# Swapping side chains in a minibinder against a PPC domain-containing protein

The target is a PPC domain-containing protein from Bacillota.

Target sequence: MFFHKFGDTYAIRLERGEELAASLKELCVTERVRLGTLSGLGAMDHVVVGVYDLAEKRFCPNVFDEPLEMTGLEGSVTEREGEPYLHIHASFGRADGSVIGGHLSEARVSATAELFLRALAGRVGRVFDEETGLNLLDFRLEG

Starting binder: DDDYYDYFDDDSRDFYRRYQEFRRRMRERFGGDDDDYNYRLKDGWIYAYNRNGDFLDALQLYKQ

Folding the sequences together gives this model.
Amino acid sequence: MFFHKFGDTYAIRLERGEELAASLKELCVTERVRLGTLSGLGAMDHVVVGVYDLAEKRFCPNVFDEPLEMTGLEGSVTEREGEPYLHIHASFGRADGSVIGGHLSEARVSATAELFLRALAGRVGRVFDEETGLNLLDFRLEG
Amino acid sequence: DDDYYDYFDDDSRDFYRRYQEFRRRMRERFGGDDDDYNYRLKDGWIYAYNRNGDFLDALQLYKQ
Repeated sequence: MFFHKFGDTYAIRLERGEELAASLKELCVTERVRLGTLSGLGAMDHVVVGVYDLAEKRFCPNVFDEPLEMTGLEGSVTEREGEPYLHIHASFGRADGSVIGGHLSEARVSATAELFLRALAGRVGRVFDEETGLNLLDFRLEG
Repeated sequence: DDDYYDYFDDDSRDFYRRYQEFRRRMRERFGGDDDDYNYRLKDGWIYAYNRNGDFLDALQLYKQ
């Protein structure tokens, strides 16, 4: 991936064959981004998205292996157990113009992706919530 | 616990110190500010380029 920092914001270009979540985590580790917001678009050829089943406390993944236009990506970077924690939702246009999406588990770049990461000052953690089975935002640092 | 690596702890990450030294060397040798360089992360390496796209230097951050 290529990147350039402009003030608090990274302009990012993902290369063909790169996996979006792993690449963004690598950038956050390298640049020490502890808190931030993500947006972007691009072309994908393999996507795993899902909807959380609250009753069963699991994600229900859907796998798409086809040409896809990532029409939107929204995400956050926080920290959990000493590492970046990415939470990403995205939408994808299919060749017929239908849209699929949800909670993003993985996306492989087929041509290019354009991402922006805005780094914020401070820290926000994650805490596991037994009732939902989810890692929720935790504003309590150090007790 | 002792089963995870804290990526944000400066005292525990040798590659971060090497990366900051690499950034400092870039400024000393080629001038400008940190925001005057384009970077590529690939296969555990970081590559630095000027605004014209000329390759300047690289550092291996980790293996793989």

All structures and binding outcomes here are computed predictions, not measurements.

## Trial 1: Asn38Ser

Asn38, on the binder's first strand, hydrogen-bonds to target His4. When Asn38Ser is introduced, predicted binding improves, and this becomes the working design. Serine keeps the bond. Its shorter side chain may fit more easily, though the contacts show no clear cause.

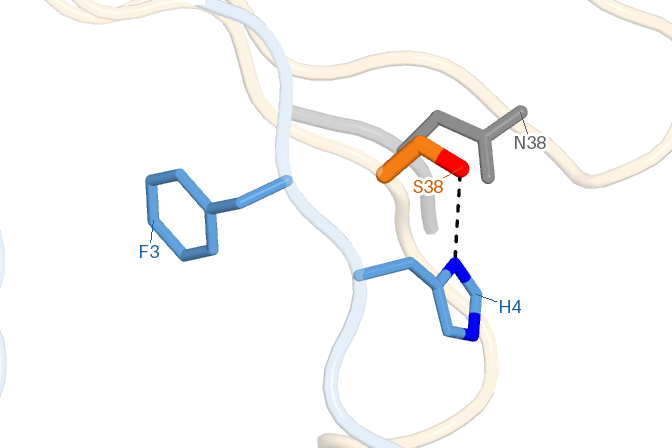
Asn38Ser beside target Phe3 and His4, with the old side chain gray, the new one orange and target residues blue. Dashes in these pictures mark polar contacts in a single prediction; a bond that most other predictions lack is treated as absent in the text.

## Trial 2: Tyr7Gly + Asp9Ala + Asp11Arg

None of these residues on the binder's first helix touches the target steadily. The swaps are predicted to stabilize binding, and all join the working design. Ala9 and Arg11 rest against target Val29, Ala9 makes a backbone hydrogen bond with target Gly82, and Arg11 forms a salt bridge with target Glu26. Shedding negative charge near target glutamates may help, but no single swap can be credited.

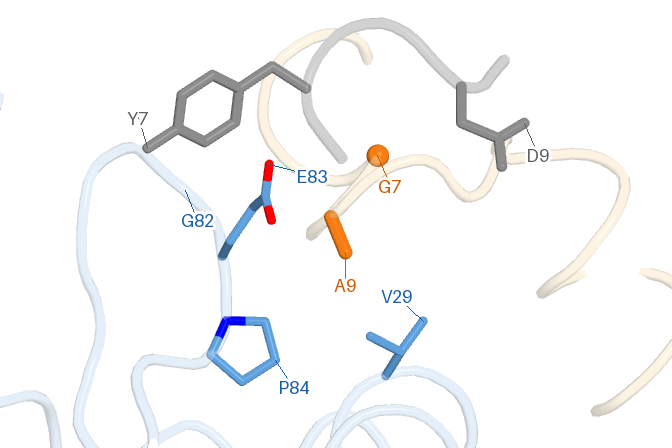
Asp9Ala and Tyr7Gly near target Val29, Gly82 and Glu83, with the old binder overlaid on the new pose.

## Trial 3: Tyr4Asp

Tyr4 lies in the binder's opening loop, without lasting target contact. Compared with the working design, the Tyr4Asp binder shows essentially unchanged predicted affinity and is set aside. Aspartate finds no partner either, which probably explains the indifference.

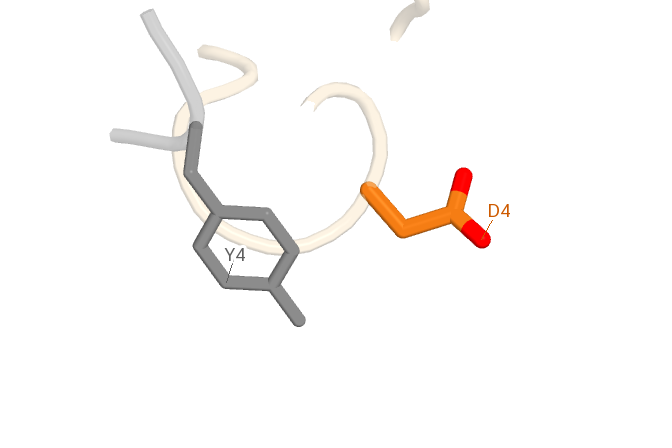
Tyr4Asp, with the old binder overlaid on the new pose and no target residue near enough to draw.

## Trial 4: Ala9Val + Leu41Ile + Tyr49Lys

Binder Ala9 meets target Val29 and Gly82. Leu41, on the first strand, nestles among target Met1, Phe3, Leu27 and Thr30, while Tyr49, on the second, touches target Phe2. With these swaps, predicted binding declines, so they are dropped. Val9 and Lys49 lose hold of the target, Ile41 trades target Leu27 for Glu26, and the binder shifts. Poorer nonpolar packing at any of these sites could be responsible.

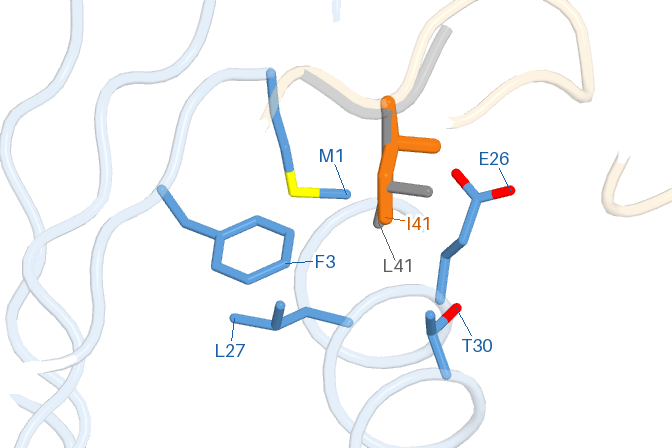
Leu41Ile among target Met1, Phe3, Glu26, Leu27 and Thr30.

## Trial 5: Tyr37Phe + Ser38Val + Leu41Arg

Binder Ser38 and the backbone of loop residue Tyr37 hydrogen-bond to target His4, while Leu41 fills its largely nonpolar pocket. The computed verdict is strongly destabilizing, and the working design stays. Phe37 keeps its bond, but Val38 has no hydroxyl and only rests against target His4. Arg41 pairs with target Glu26, giving up packing against Met1, Leu27 and Thr30 as the pose moves. The salt bridge seems not to repay these losses.

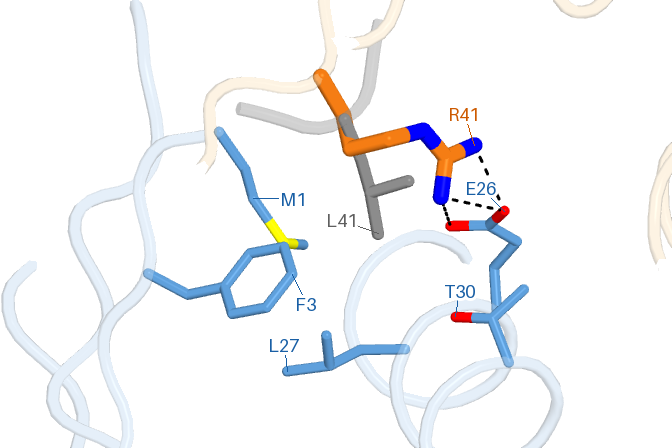
Leu41Arg with target Met1, Phe3, Glu26, Leu27 and Thr30.

## Trial 6: Tyr49Phe

Binder Tyr49 leans on target Phe2. Relative to the working design, Tyr49Phe leaves predicted affinity about level and is not adopted. Phenylalanine preserves the contact, suggesting that the hydroxyl is dispensable.

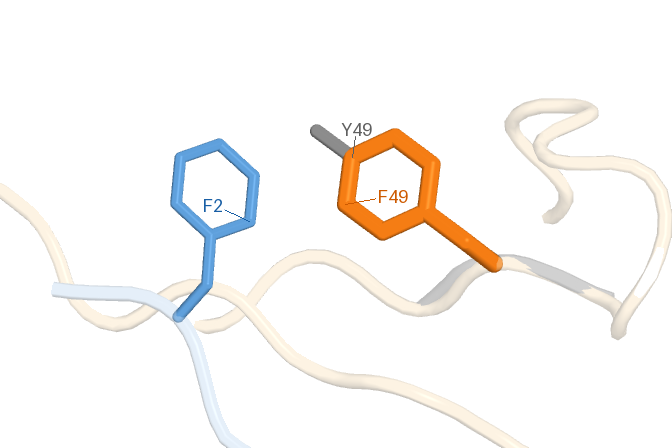
Tyr49Phe beside target Phe2.

## Trial 7: Arg23Tyr + Tyr37Thr + Leu41Trp

Arg23, on the binder's first helix, forms a salt bridge with target Glu31. Tyr37 bonds to target His4, and Leu41 occupies the pocket. When these swaps enter, modelled binding falls sharply, and they are discarded. Thr37 keeps the backbone bond, but Tyr23 loses the bridge and Trp41 misses target Phe3 and Leu27. The lost charge pair and an oversized ring are both plausible causes.

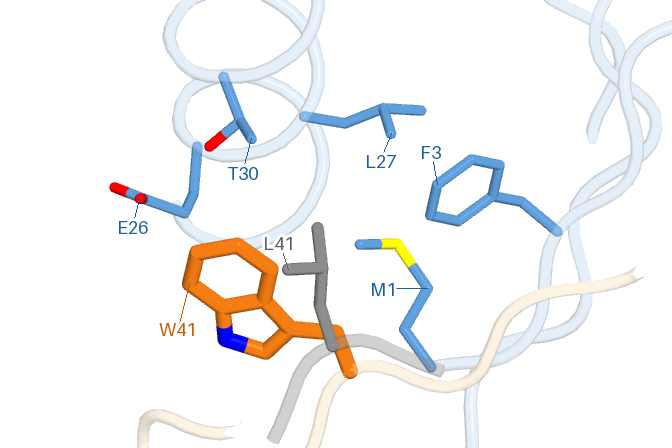
Leu41Trp among target Met1, Phe3, Glu26, Leu27 and Thr30.

## Trial 8: Asp36Glu

Asp36, in a binder loop, only grazes target His4. The swap is predicted to be neutral and is left out. Glutamate carries the same charge and stays just as peripheral, so its extra length apparently adds nothing.

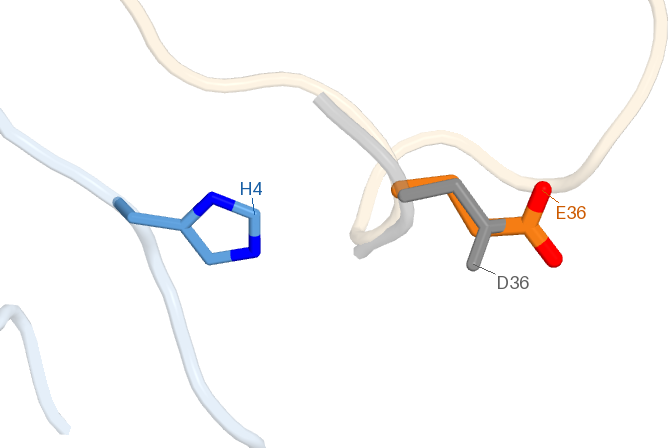
Asp36Glu near target His4.

## Trial 9: Leu41Met

Besides filling the pocket, binder Leu41 pairs its backbone with that of target Met1. The Leu41Met binder shows about the same computed affinity as the working design, which keeps leucine. Met41 retains the backbone bond and touches target Phe3, Glu26 and Thr30. A flexible nonpolar chain appears acceptable, even without reaching target Leu27.

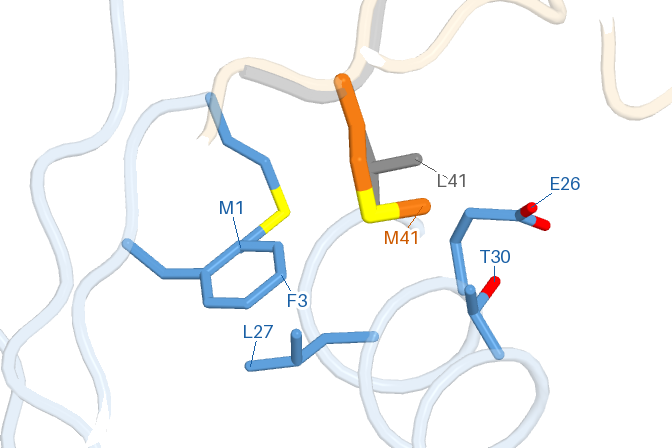
Leu41Met with target Met1, Phe3, Glu26, Leu27 and Thr30.

## Trial 10: Phe15Ile

Phe15, on the binder's first helix, lies against target Thr30. With Phe15Ile, predicted binding improves, and the swap joins the working design. Ile15 touches both Val29 and Thr30 on the target helix. Nearby, binder Ser12 gains a hydrogen bond to target Glu83, and binder Tyr16 reaches target Glu31. The smaller, branched side chain may let the helices settle together better.

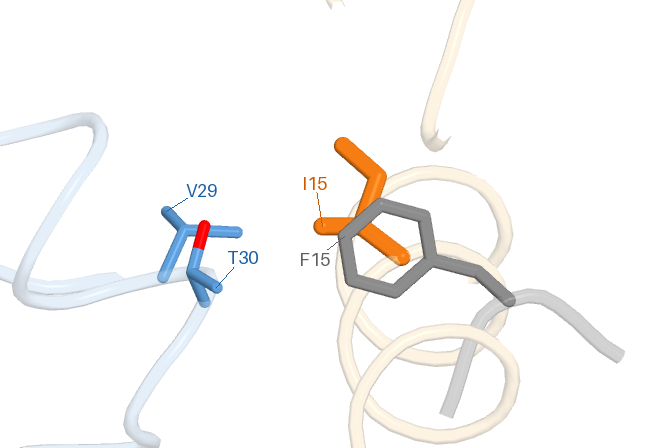
Phe15Ile beside target Val29 and Thr30.

## Trial 11: Tyr16Phe + Tyr19Glu + Arg51His

Binder Tyr16 touches target Glu31 and Arg32, Tyr19 touches target Thr30 and hydrogen-bonds to Glu31, and loop residue Arg51 bonds to target His4. The combination is computed to destabilize binding and is dropped. Phe16 keeps only target Arg32, and His51 disengages. Glu19 replaces a hydrogen bond with a negative charge beside target Glu31, so repulsion probably contributes.

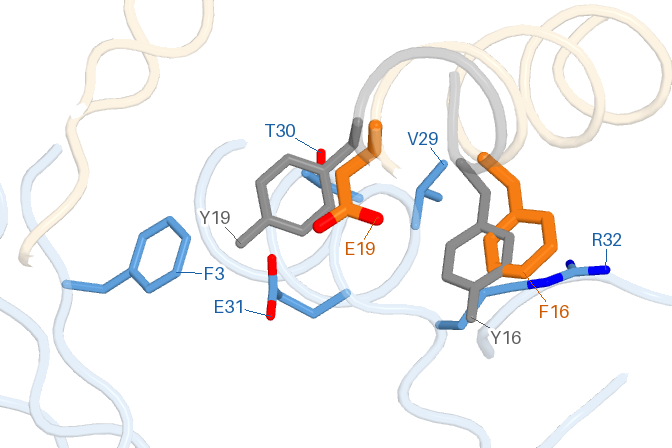
Tyr19Glu and Tyr16Phe near target Thr30, Glu31 and Arg32.

## Trial 12: Tyr39Arg

Tyr39, on the binder's first strand, meets target Phe3 through both backbone pairing and packing. Against the working design, Tyr39Arg loses predicted affinity and is not kept. Arginine retains both interactions and adds a salt bridge to target Glu31. However, that glutamate loses binder Tyr16 and now lies near the like-charged binder Asp34. These changes, or the missing ring, may outweigh the bridge.

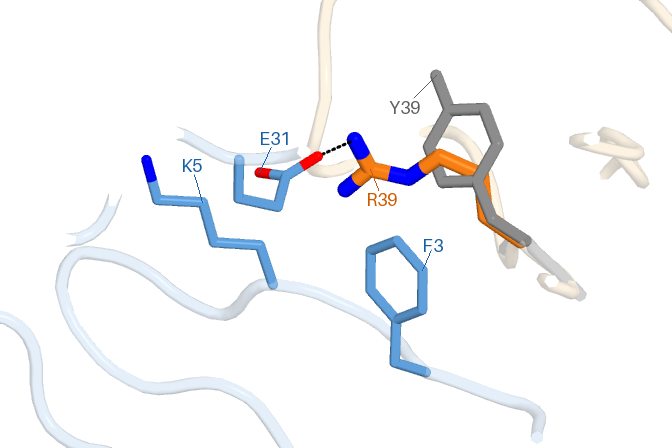
Tyr39Arg with target Phe3, Lys5 and Glu31.

## Trial 13: Tyr37Arg + Arg40Trp + Leu41Phe

Binder Tyr37 bonds to target His4, Arg40 touches target Phe2 and pairs with Glu15, and Leu41 sits in the pocket. When the swaps are made, predicted binding drops steeply, so none is retained. Arg37 keeps the backbone bond. Trp40 touches target Met1 and Phe2 but reduces the salt bridge to a hydrogen bond, while Phe41 loses target Phe3, Glu26 and Leu27. Lost charge pairing and a rigid ring in the pocket may both matter.

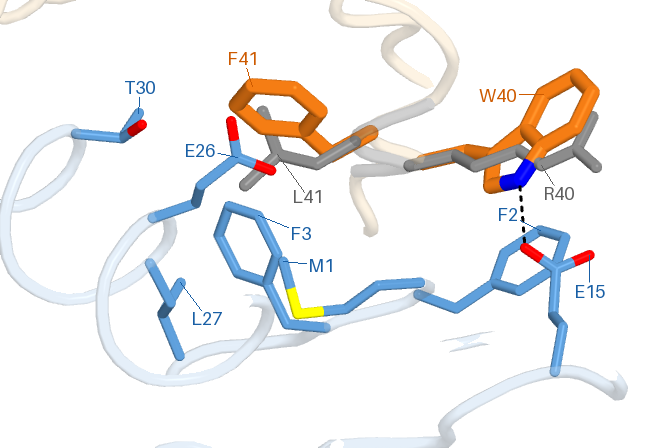
Leu41Phe and Arg40Trp near target Met1, Phe2, Phe3, Glu15 and Thr30.

## Trial 14: Tyr5Arg

Tyr5, early in the binder's first helix, brushes target Gly82. The modelled verdict is neutral, and tyrosine stays. Arg5 makes no lasting contact, suggesting that this position contributes little.

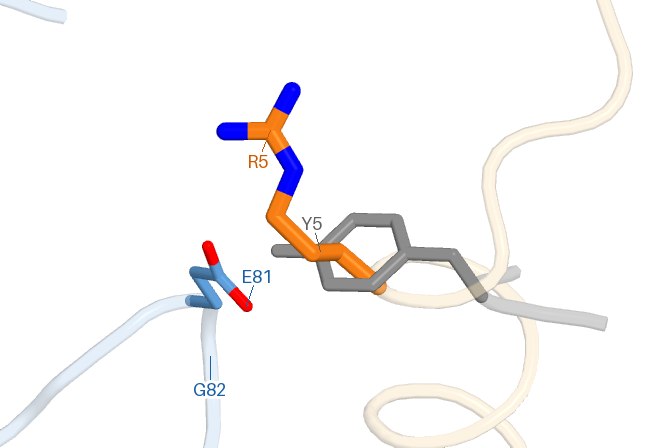
Tyr5Arg near target Glu81 and Gly82.

## Trial 15: Tyr37Leu + Leu41Ile + Lys42His

Binder Tyr37 bonds to target His4, Leu41 fills the pocket, and neighboring Lys42 skims target Glu15 and Glu18. This variant shows a large loss of predicted affinity, leaving the working design in place. Leu37 keeps the backbone bond, Ile41 loses target Glu26 and Leu27, and His42 merely skims target Glu15. Binder Ser12 also loses its bond to target Glu83. Isoleucine branches close to the backbone and may fit poorly, though the other swaps could share the blame.

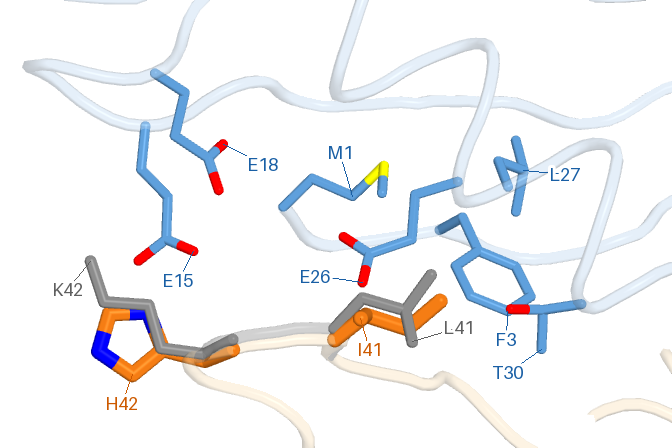
Leu41Ile and Lys42His near target Phe3, Glu15, Glu18, Glu26 and Leu27.

## Trial 16: Tyr39Phe

Binder Tyr39 lies against target Phe3. When Tyr39Phe is introduced, predicted binding holds steady, and tyrosine is retained. Packing and backbone pairing both survive. Read alongside Tyr39Arg, this suggests that the ring matters more than its hydroxyl.

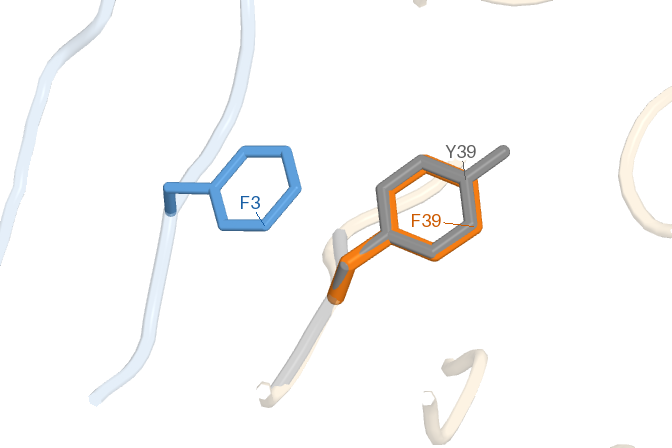
Tyr39Phe beside target Phe3.

## Trial 17: Phe8Tyr + Ala9Ser + Tyr62His

Binder Phe8 rests on target Glu83, which Ala9 now only brushes. Tyr62, in the binder's last loop, touches and hydrogen-bonds to target Glu26. The set is computed to be neutral and is not adopted. Tyr8 hydrogen-bonds to target Arg34 and Glu79, Ser9 bonds to target Glu83, and His62 keeps the bond to target Glu26. The new polar bonds may do little more than replace bonds to water.

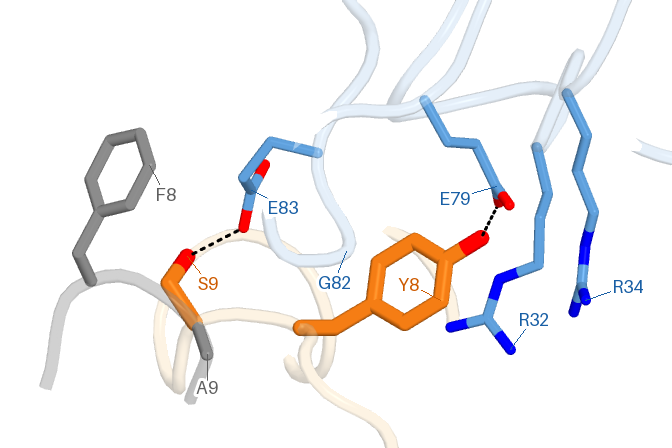
Phe8Tyr and Ala9Ser near target Arg32, Arg34, Glu79 and Glu83, with the old binder overlaid on the new pose.

## Trial 18: Tyr39Lys + Leu41Val + Arg51Lys

Binder Tyr39 and Leu41 both touch target Phe3, and Arg51 bonds to target His4. Compared with the working design, this variant has far lower predicted affinity and is discarded. Lys39 still meets target Phe3, but Val41 packs only against target Glu26, Lys51 disengages, and the binder shifts. Valine is probably too short for the pocket, and the other swaps may add to the cost.

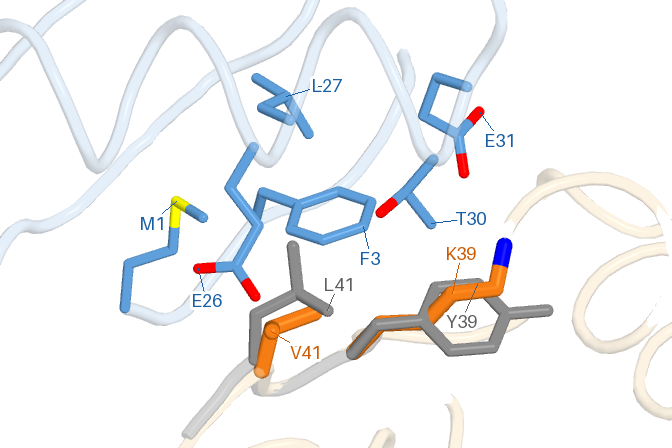
Leu41Val and Tyr39Lys near target Met1, Phe3, Glu26 and Glu31.

## The final design

The best design carries Tyr7Gly + Asp9Ala + Asp11Arg + Phe15Ile + Asn38Ser and is predicted to bind far better than the starting binder.

Final sequence: DDDYYDGFADRSRDIYRRYQEFRRRMRERFGGDDDDYSYRLKDGWIYAYNRNGDFLDALQLYKQ

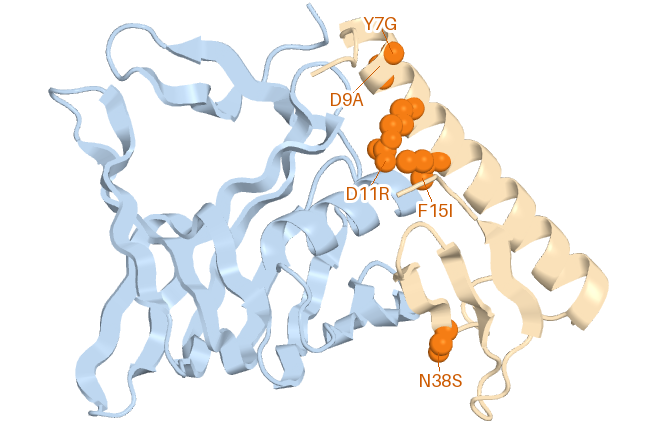
The final complex, with the target pale blue, the binder pale orange and changed side chains as orange spheres.

## What this target wants from a binder

The predictions favor a binder strand paired along target Met1 to His4. On that strand, they prefer a small hydrogen-bonding serine at 38, an aromatic ring at 39, and leucine or methionine at 41. Arg40 supplies a salt bridge to target Glu15. Nearby, a ring at binder position 49 meets target Phe2, and binder Arg51 meets target His4.

Against the target helix, the models favor a compact, nonpolar isoleucine at binder position 15. Binder Tyr16, Tyr19 and Arg23 surround target Glu31, and Ser12 bonds to target Glu83. Binder Gly7, Ala9 and Arg11 are favored as a group, although none keeps a steady contact in the final model.

The predictions argue against arginine at binder position 39 and, less directly, an acid at 19. Charged, aromatic or beta-branched residues at 41 also look unfavorable, but they appear only alongside other swaps, often at 37. Changes at peripheral positions 4, 5 and 36 make little difference, and an added salt bridge or hydrogen bond does not by itself ensure better predicted binding.